User: The target is the YcfA-like protein from Bacillota.

Target sequence: MLLGKWDKLIRDILSENKNLRFDDLSKALIKMGYKEYQPKSGGSHYTYRKEKCMPITLPKQQPMNKAYIELVSNAVKQYLETEG

Starting antibody Fv, numbered sequentially along each chain: VH: QVQLVQSGAEVKKPGASVKVSCKASGYTSTDALIQWVRQAPGQGLEWMGEIYLKRGSTEYTENFKDRVTMTRDTSTSTVYMELSSLRSEDTAVYYCARSDLLGEPGLAMDVWGQGTLVTVSS VL: DIQMTQSPSSLSASVGDRVTITCGASENIDDNLNWYQQKPGKAPKLLIYGADSLEDGVPSRFSGSGSGTDFTLTISSLQPEDFATYYCQNYYSIPYTFGQGTKVEIK

This is the structural model for those sequences.
């Protein structure tokens, strides 16, 4: 991900824009070091895991439930405070 | 093991309001939703809305959004659902249920309260 | 709003029977579908999430399948404690609507 695109994605997530899509949240988690795991059956729920972090499971839905947007926004804030 | 305990049954007159409480105990993180579902006598389940415990942010079904308010008190691990301008059609059992956003079931309601009967009669 | 339609509305079956219940969504919901069981006077209980994933503690005779708009709950060998009403639920988009329910009665 290019630096300018990462800065924009961070701003969008931190503003908790309700139009954020699954792919936006997924890209942010991956960039922050989470590994993506697809369910065994190939379903629409993806688990994101990172050492010393609680796992996050995101459904492929549109619109995204805003609680997931808020949850990933908190993960972005914590990432910026500790690694950014 | 999370448990949800709801407040007791209520009898109300049309036009009044009711506030149902839902207290969580056990291993509940704030990365959870409390969703509210009602069931009129002999009828199916109707989704009303939800509240995110960490932020207090809410979403309501369109036909309830002018009459329903969901709030939480993080210090007591309690959520409240208030329904105003009650009508006889609001007679139902009201359930709260938890969804663990960090868990694989996600938005599925894996823990339910025992239900609160609200009877609206004149 | 996404409408969820269950079939049949009720059925009678004997212990040991294989029971199938279907649920149709008015639009594509991928696998964002849950199944719940409710016994009279009790709160619903989660059985299946994500269309086909069995909730912890639910007997393996329960299974779910489907994606898109057509979903099935199967009880491979009906037991006396399975006498209940079963609901599917969309969780693709708010409101997270339920089907009308399928009442399973013992013959």

Reply: Every structure and outcome here comes from a computed prediction of the interface, not from an experiment.

User: What happens with VH R55Q and VH E104D together?

Reply: The pair is predicted to be deleterious. In CDR-H2, VH Gln55 still reaches target Glu70 and Asn74, but loses arginine's salt bridge to target Glu16. In CDR-H3, VH Asp104 gains a hydrogen bond to target Thr47. The missing salt bridge may be responsible, though neither swap is tested alone.

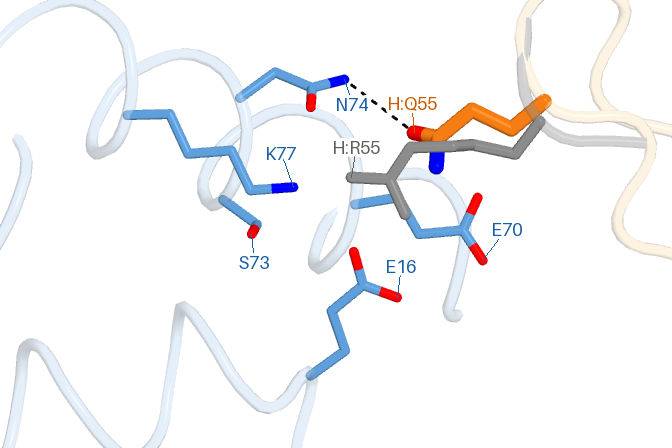
VH R55Q (old side chain gray, new orange) is shown with target Glu16, Glu70 and Asn74 in blue. Throughout, dashed lines are the polar contacts of just the one model drawn; some don't hold up in repeat predictions, and the text doesn't count them.

User: How about VL D31L with VL S93F?

Reply: The modelled interaction gets weaker. VL Leu31, in CDR-L1, lies against the target's Gly42–Ser44 loop but cannot make aspartate's hydrogen bonds to Ser44. VL Phe93, in CDR-L3, rests on target Pro63, which serine only grazes. Either swap could account for the loss.

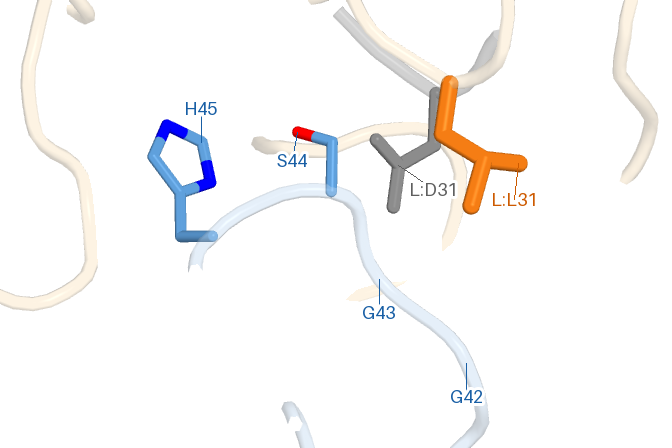
VL D31L appears beside target Gly42, Gly43 and Ser44.

User: What does VL N32Y do?

Reply: It is predicted to destabilize the complex. This CDR-L1 tyrosine keeps asparagine's hydrogen bond to the target Lys60 backbone and adds contacts with target Ser44, His45 and Pro59. Those gains leave the decline unexplained.

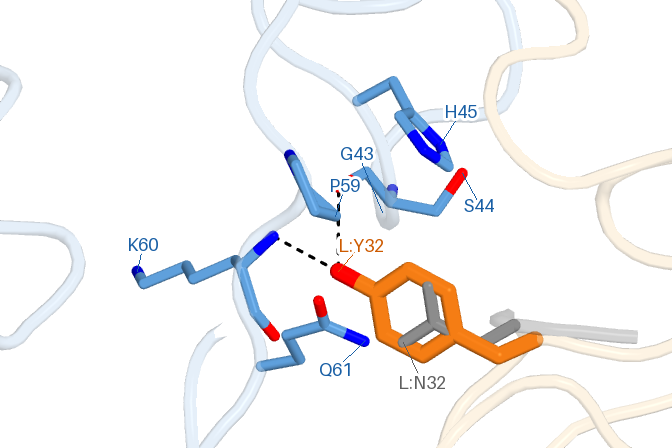
VL N32Y is drawn with target Ser44, His45, Pro59 and Lys60.

User: And VL S93W?

Reply: This swap is predicted to be strongly deleterious. VL Ser93 just brushes target Gln62 and Pro63, and the tryptophan candidate cannot be placed reliably. Both candidates with an aromatic ring here fare worse, which may mean room is limited.

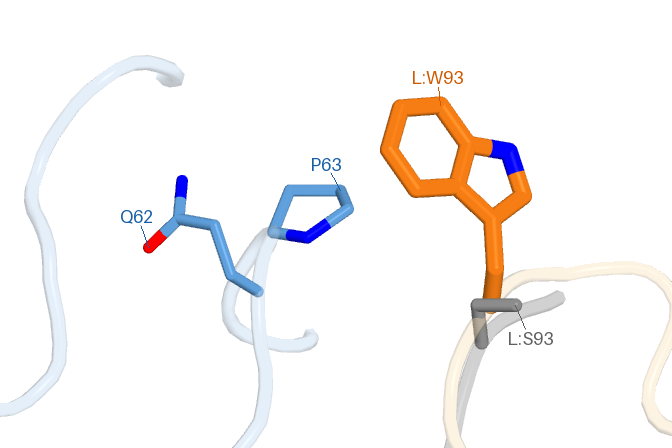
VL S93W is shown near target Gln62 and Pro63.

User: What comes of VH L33Y plus VH G103S?

Reply: The modelled interaction gets much weaker. In the baseline, still the starting design, VH Leu33 of CDR-H1 sits against target Ala67, while VH Gly103 of CDR-H3 skims target Thr57. The new arrangement is too uncertain to interpret, and neither swap can be singled out.

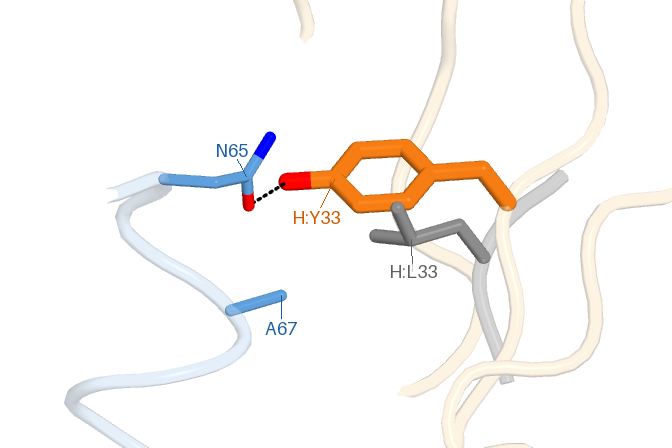
VH L33Y appears with target Asn65 and Ala67.

User: How does VH G106V fare?

Reply: It is predicted to be beneficial and becomes the baseline. Glycine at this CDR-H3 position hardly reaches target Tyr68, whereas valine packs against Thr57 and Pro59 on a target strand. Its small hydrophobic side chain plausibly fills unused space, although contacts elsewhere also shift.

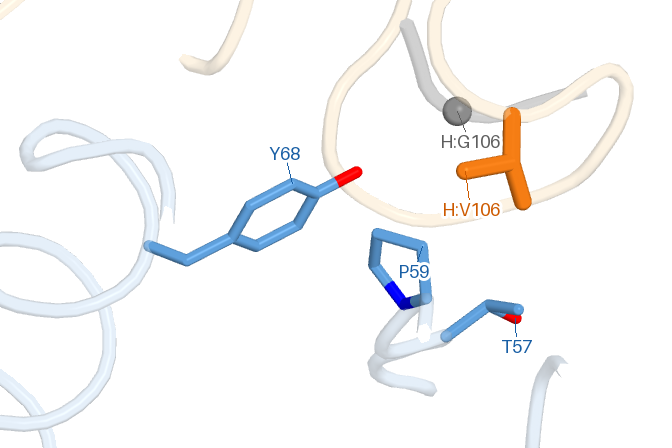
VH G106V is drawn with target Thr57, Pro59 and Tyr68.

User: What about VH L101F?

Reply: A large destabilization is predicted. VH Leu101, in CDR-H3, nestles against Ala67 and Tyr68 on a target helix. Phenylalanine yields no dependable structure, so a poor fit for its rigid ring is only an inference.

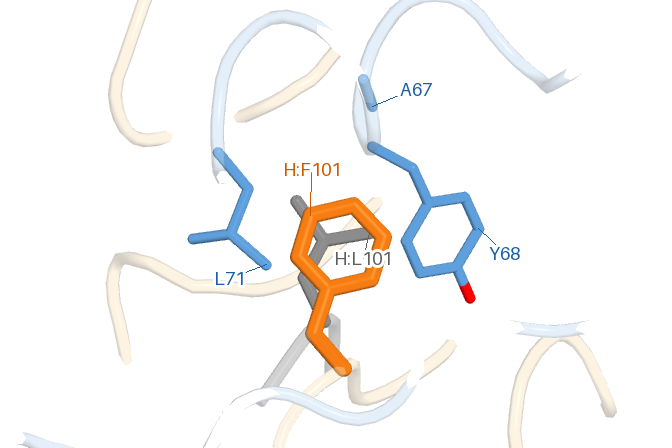
VH L101F is shown beside target Ala67, Tyr68 and Leu71.

User: What is the effect of VL D31K?

Reply: The swap is predicted to be neutral, so the baseline keeps aspartate. Lysine still lies along target Gly43 and Ser44, trading the hydrogen bonds to Ser44 for one to the target Ser41 backbone. Negative charge therefore seems dispensable here.

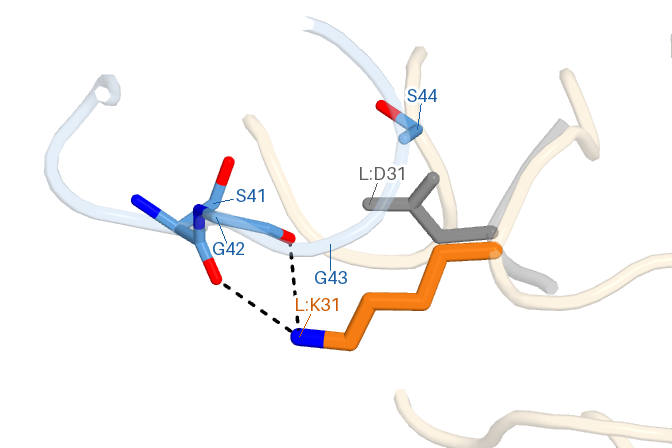
VL D31K appears with target residues Ser41 through Ser44.

User: And VH G103I?

Reply: It is predicted to stabilize the complex and is carried forward. Where glycine makes only faint contact with target Thr57, isoleucine leans on target Pro55. Its neighbor VH Leu102 gains packing with target Ile56 and a hydrogen bond from its backbone to target Thr57, suggesting that the loop settles more closely along the strand.

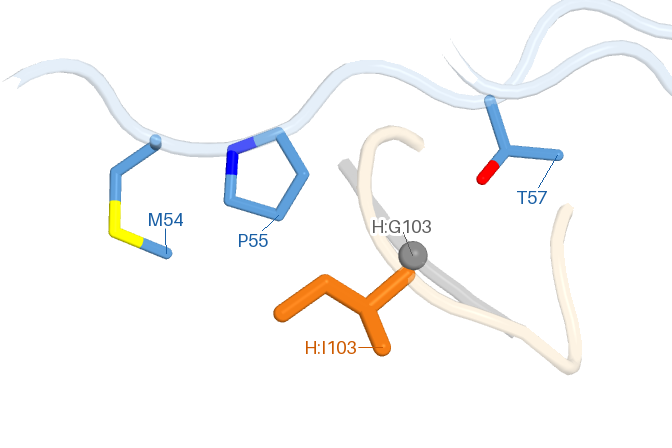
VH G103I is drawn with target Met54, Pro55 and Thr57.

User: What do VL N32Q and VL S53E do together?

Reply: The modelled interaction gets stronger, and both swaps join the baseline. VL Gln32 keeps the hydrogen bond to the target Lys60 backbone and exchanges one with target His45 for bonds to target Ser44 and Gln61. In CDR-L2, VL Glu53 grazes target Lys40, where serine has no lasting contact. Glutamine's longer reach may help, but the two contributions cannot be separated.

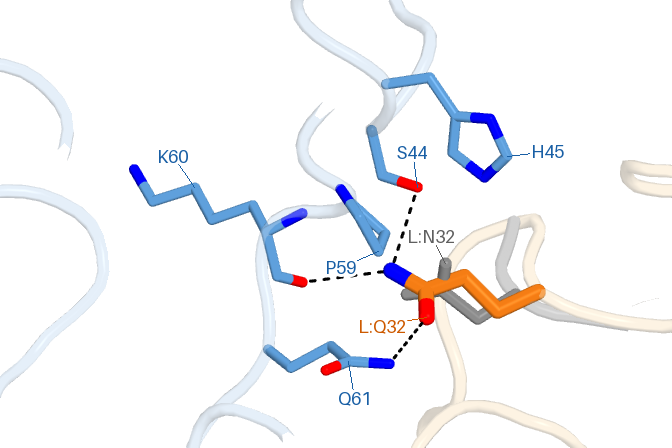
VL N32Q is shown among target Ser44, His45, Lys60 and Gln61.

User: How does VL Y91W turn out?

Reply: It is predicted to be highly deleterious. VL Tyr91, in CDR-L3, both packs against target His45 and hydrogen bonds to it. Tryptophan loses both contacts, keeping only the bond from its backbone to target Gln61. The larger ring, which lacks a hydroxyl, probably suits the histidine poorly.

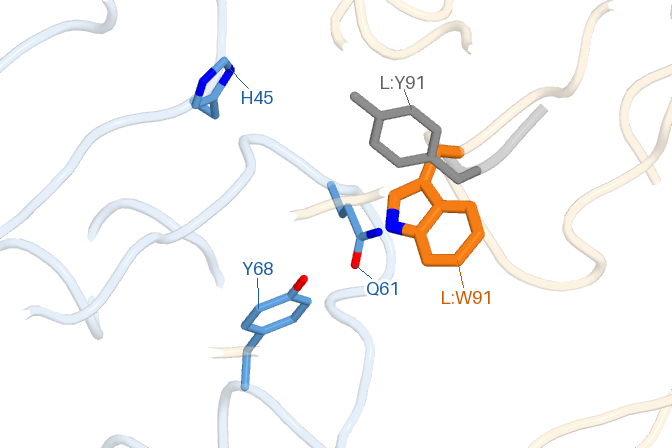
VL Y91W appears with target His45, Gln61 and Tyr68.

User: What happens with VH Y52W?

Reply: The complex is predicted to be greatly destabilized. VH Tyr52, in CDR-H2, rests on Ala67 and Glu70 of the target helix. Tryptophan may be too bulky there, but this candidate has no trustworthy structure to confirm that.

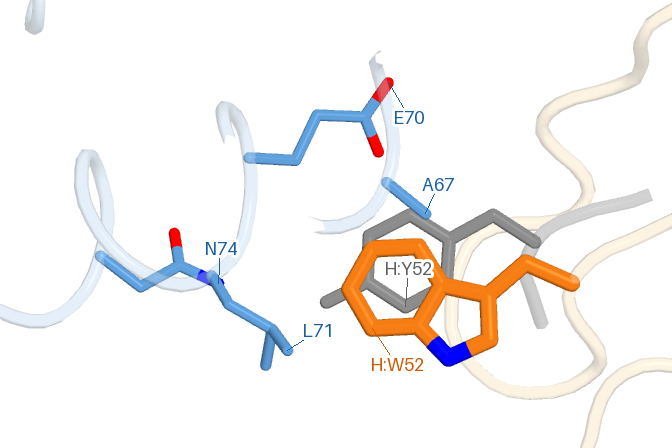
VH Y52W is drawn with target Ala67, Glu70, Leu71 and Asn74.

User: And VH Y52H?

Reply: The modelled interaction gets far weaker. Histidine loses target Ala67 and scarcely meets target Glu70, and several CDR-H3 contacts disappear too. With both a larger and a smaller ring disfavored, the site seems to suit tyrosine's particular size and shape.

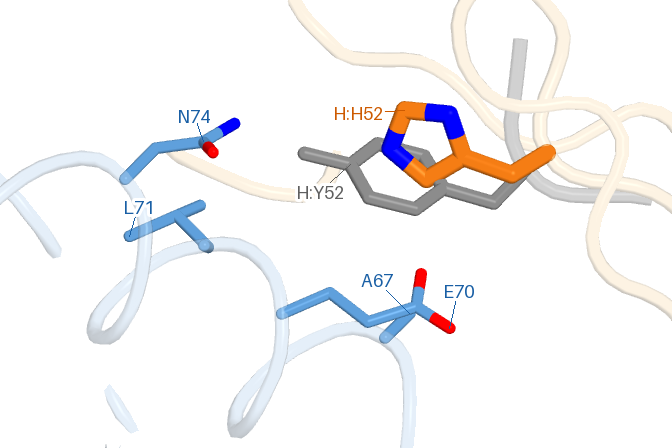
VH Y52H is shown with target Ala67, Glu70, Leu71 and Asn74.

User: What does VH L102Y do?

Reply: This swap is predicted to be severely deleterious. Tyrosine keeps leucine's packing with target Ile56 and Leu71 and adds target Met54. However, a hydrogen bond to target Thr57 is lost, and VH Ile103 comes off target Pro55. The ring may displace the loop, though these changes hardly explain so large a drop.

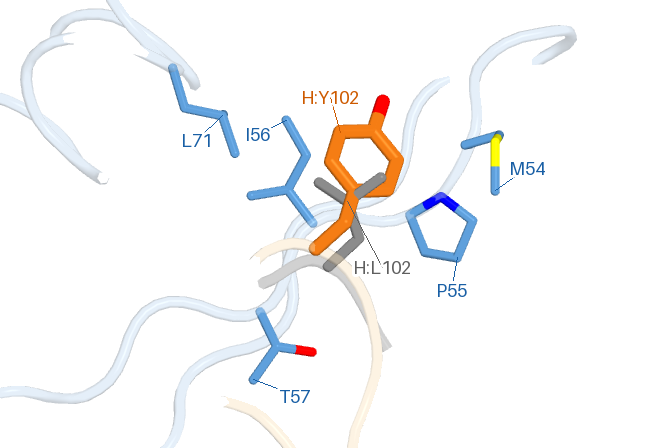
VH L102Y appears among target Met54, Pro55, Ile56, Thr57 and Leu71.

User: How about VH V106T?

Reply: It is predicted to destabilize the complex, so valine stays. Threonine hydrogen bonds to target Tyr68 instead of packing against target Thr57, while the VH Leu101 backbone loses its own bond to that tyrosine. Since valine and threonine are similar in shape, added polarity is the likely cause.

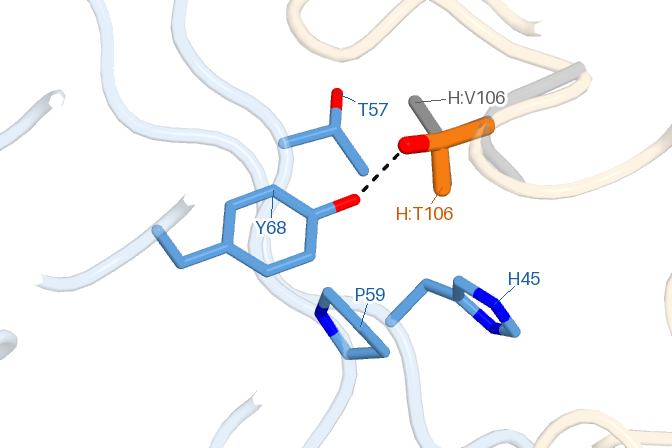
VH V106T is drawn with target His45, Thr57, Pro59 and Tyr68.

User: Which candidate is best overall?

Reply: The one carrying VH G103I, VH G106V, VL N32Q and VL S53E. Its modelled interaction is much stronger than the starting design's, and its interface is predicted with confidence.

Its sequence: VH: QVQLVQSGAEVKKPGASVKVSCKASGYTSTDALIQWVRQAPGQGLEWMGEIYLKRGSTEYTENFKDRVTMTRDTSTSTVYMELSSLRSEDTAVYYCARSDLLIEPVLAMDVWGQGTLVTVSS VL: DIQMTQSPSSLSASVGDRVTITCGASENIDDQLNWYQQKPGKAPKLLIYGADELEDGVPSRFSGSGSGTDFTLTISSLQPEDFATYYCQNYYSIPYTFGQGTKVEIK

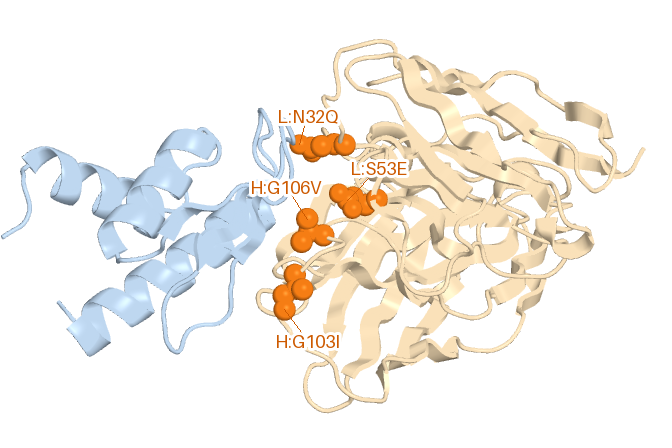
The whole final complex shows the target in pale blue, the binder in pale orange and the changed side chains as orange spheres.

User: What does this target want from a binder?

Reply: The predictions favor aliphatic side chains in CDR-H3. VH Leu101, Leu102, Ile103 and Val106 together cover the target's Pro55–Thr57 stretch and its helix at Ala67, Tyr68 and Leu71. They also favor tyrosine at VH 52, against that helix, and at VL 91, against target His45.

Polar contacts surround this core, with VH Arg55 pairing with target Glu16 and VL Gln32 bonding to target Ser44, Lys60 and Gln61, although support for both comes from paired swaps. VL 31 tolerates aspartate or lysine.

The predictions disfavor the aromatic replacements tried at VH 101, VH 102, VL 32 and VL 93, tryptophan in place of either key tyrosine, histidine at VH 52 and threonine at VH 106.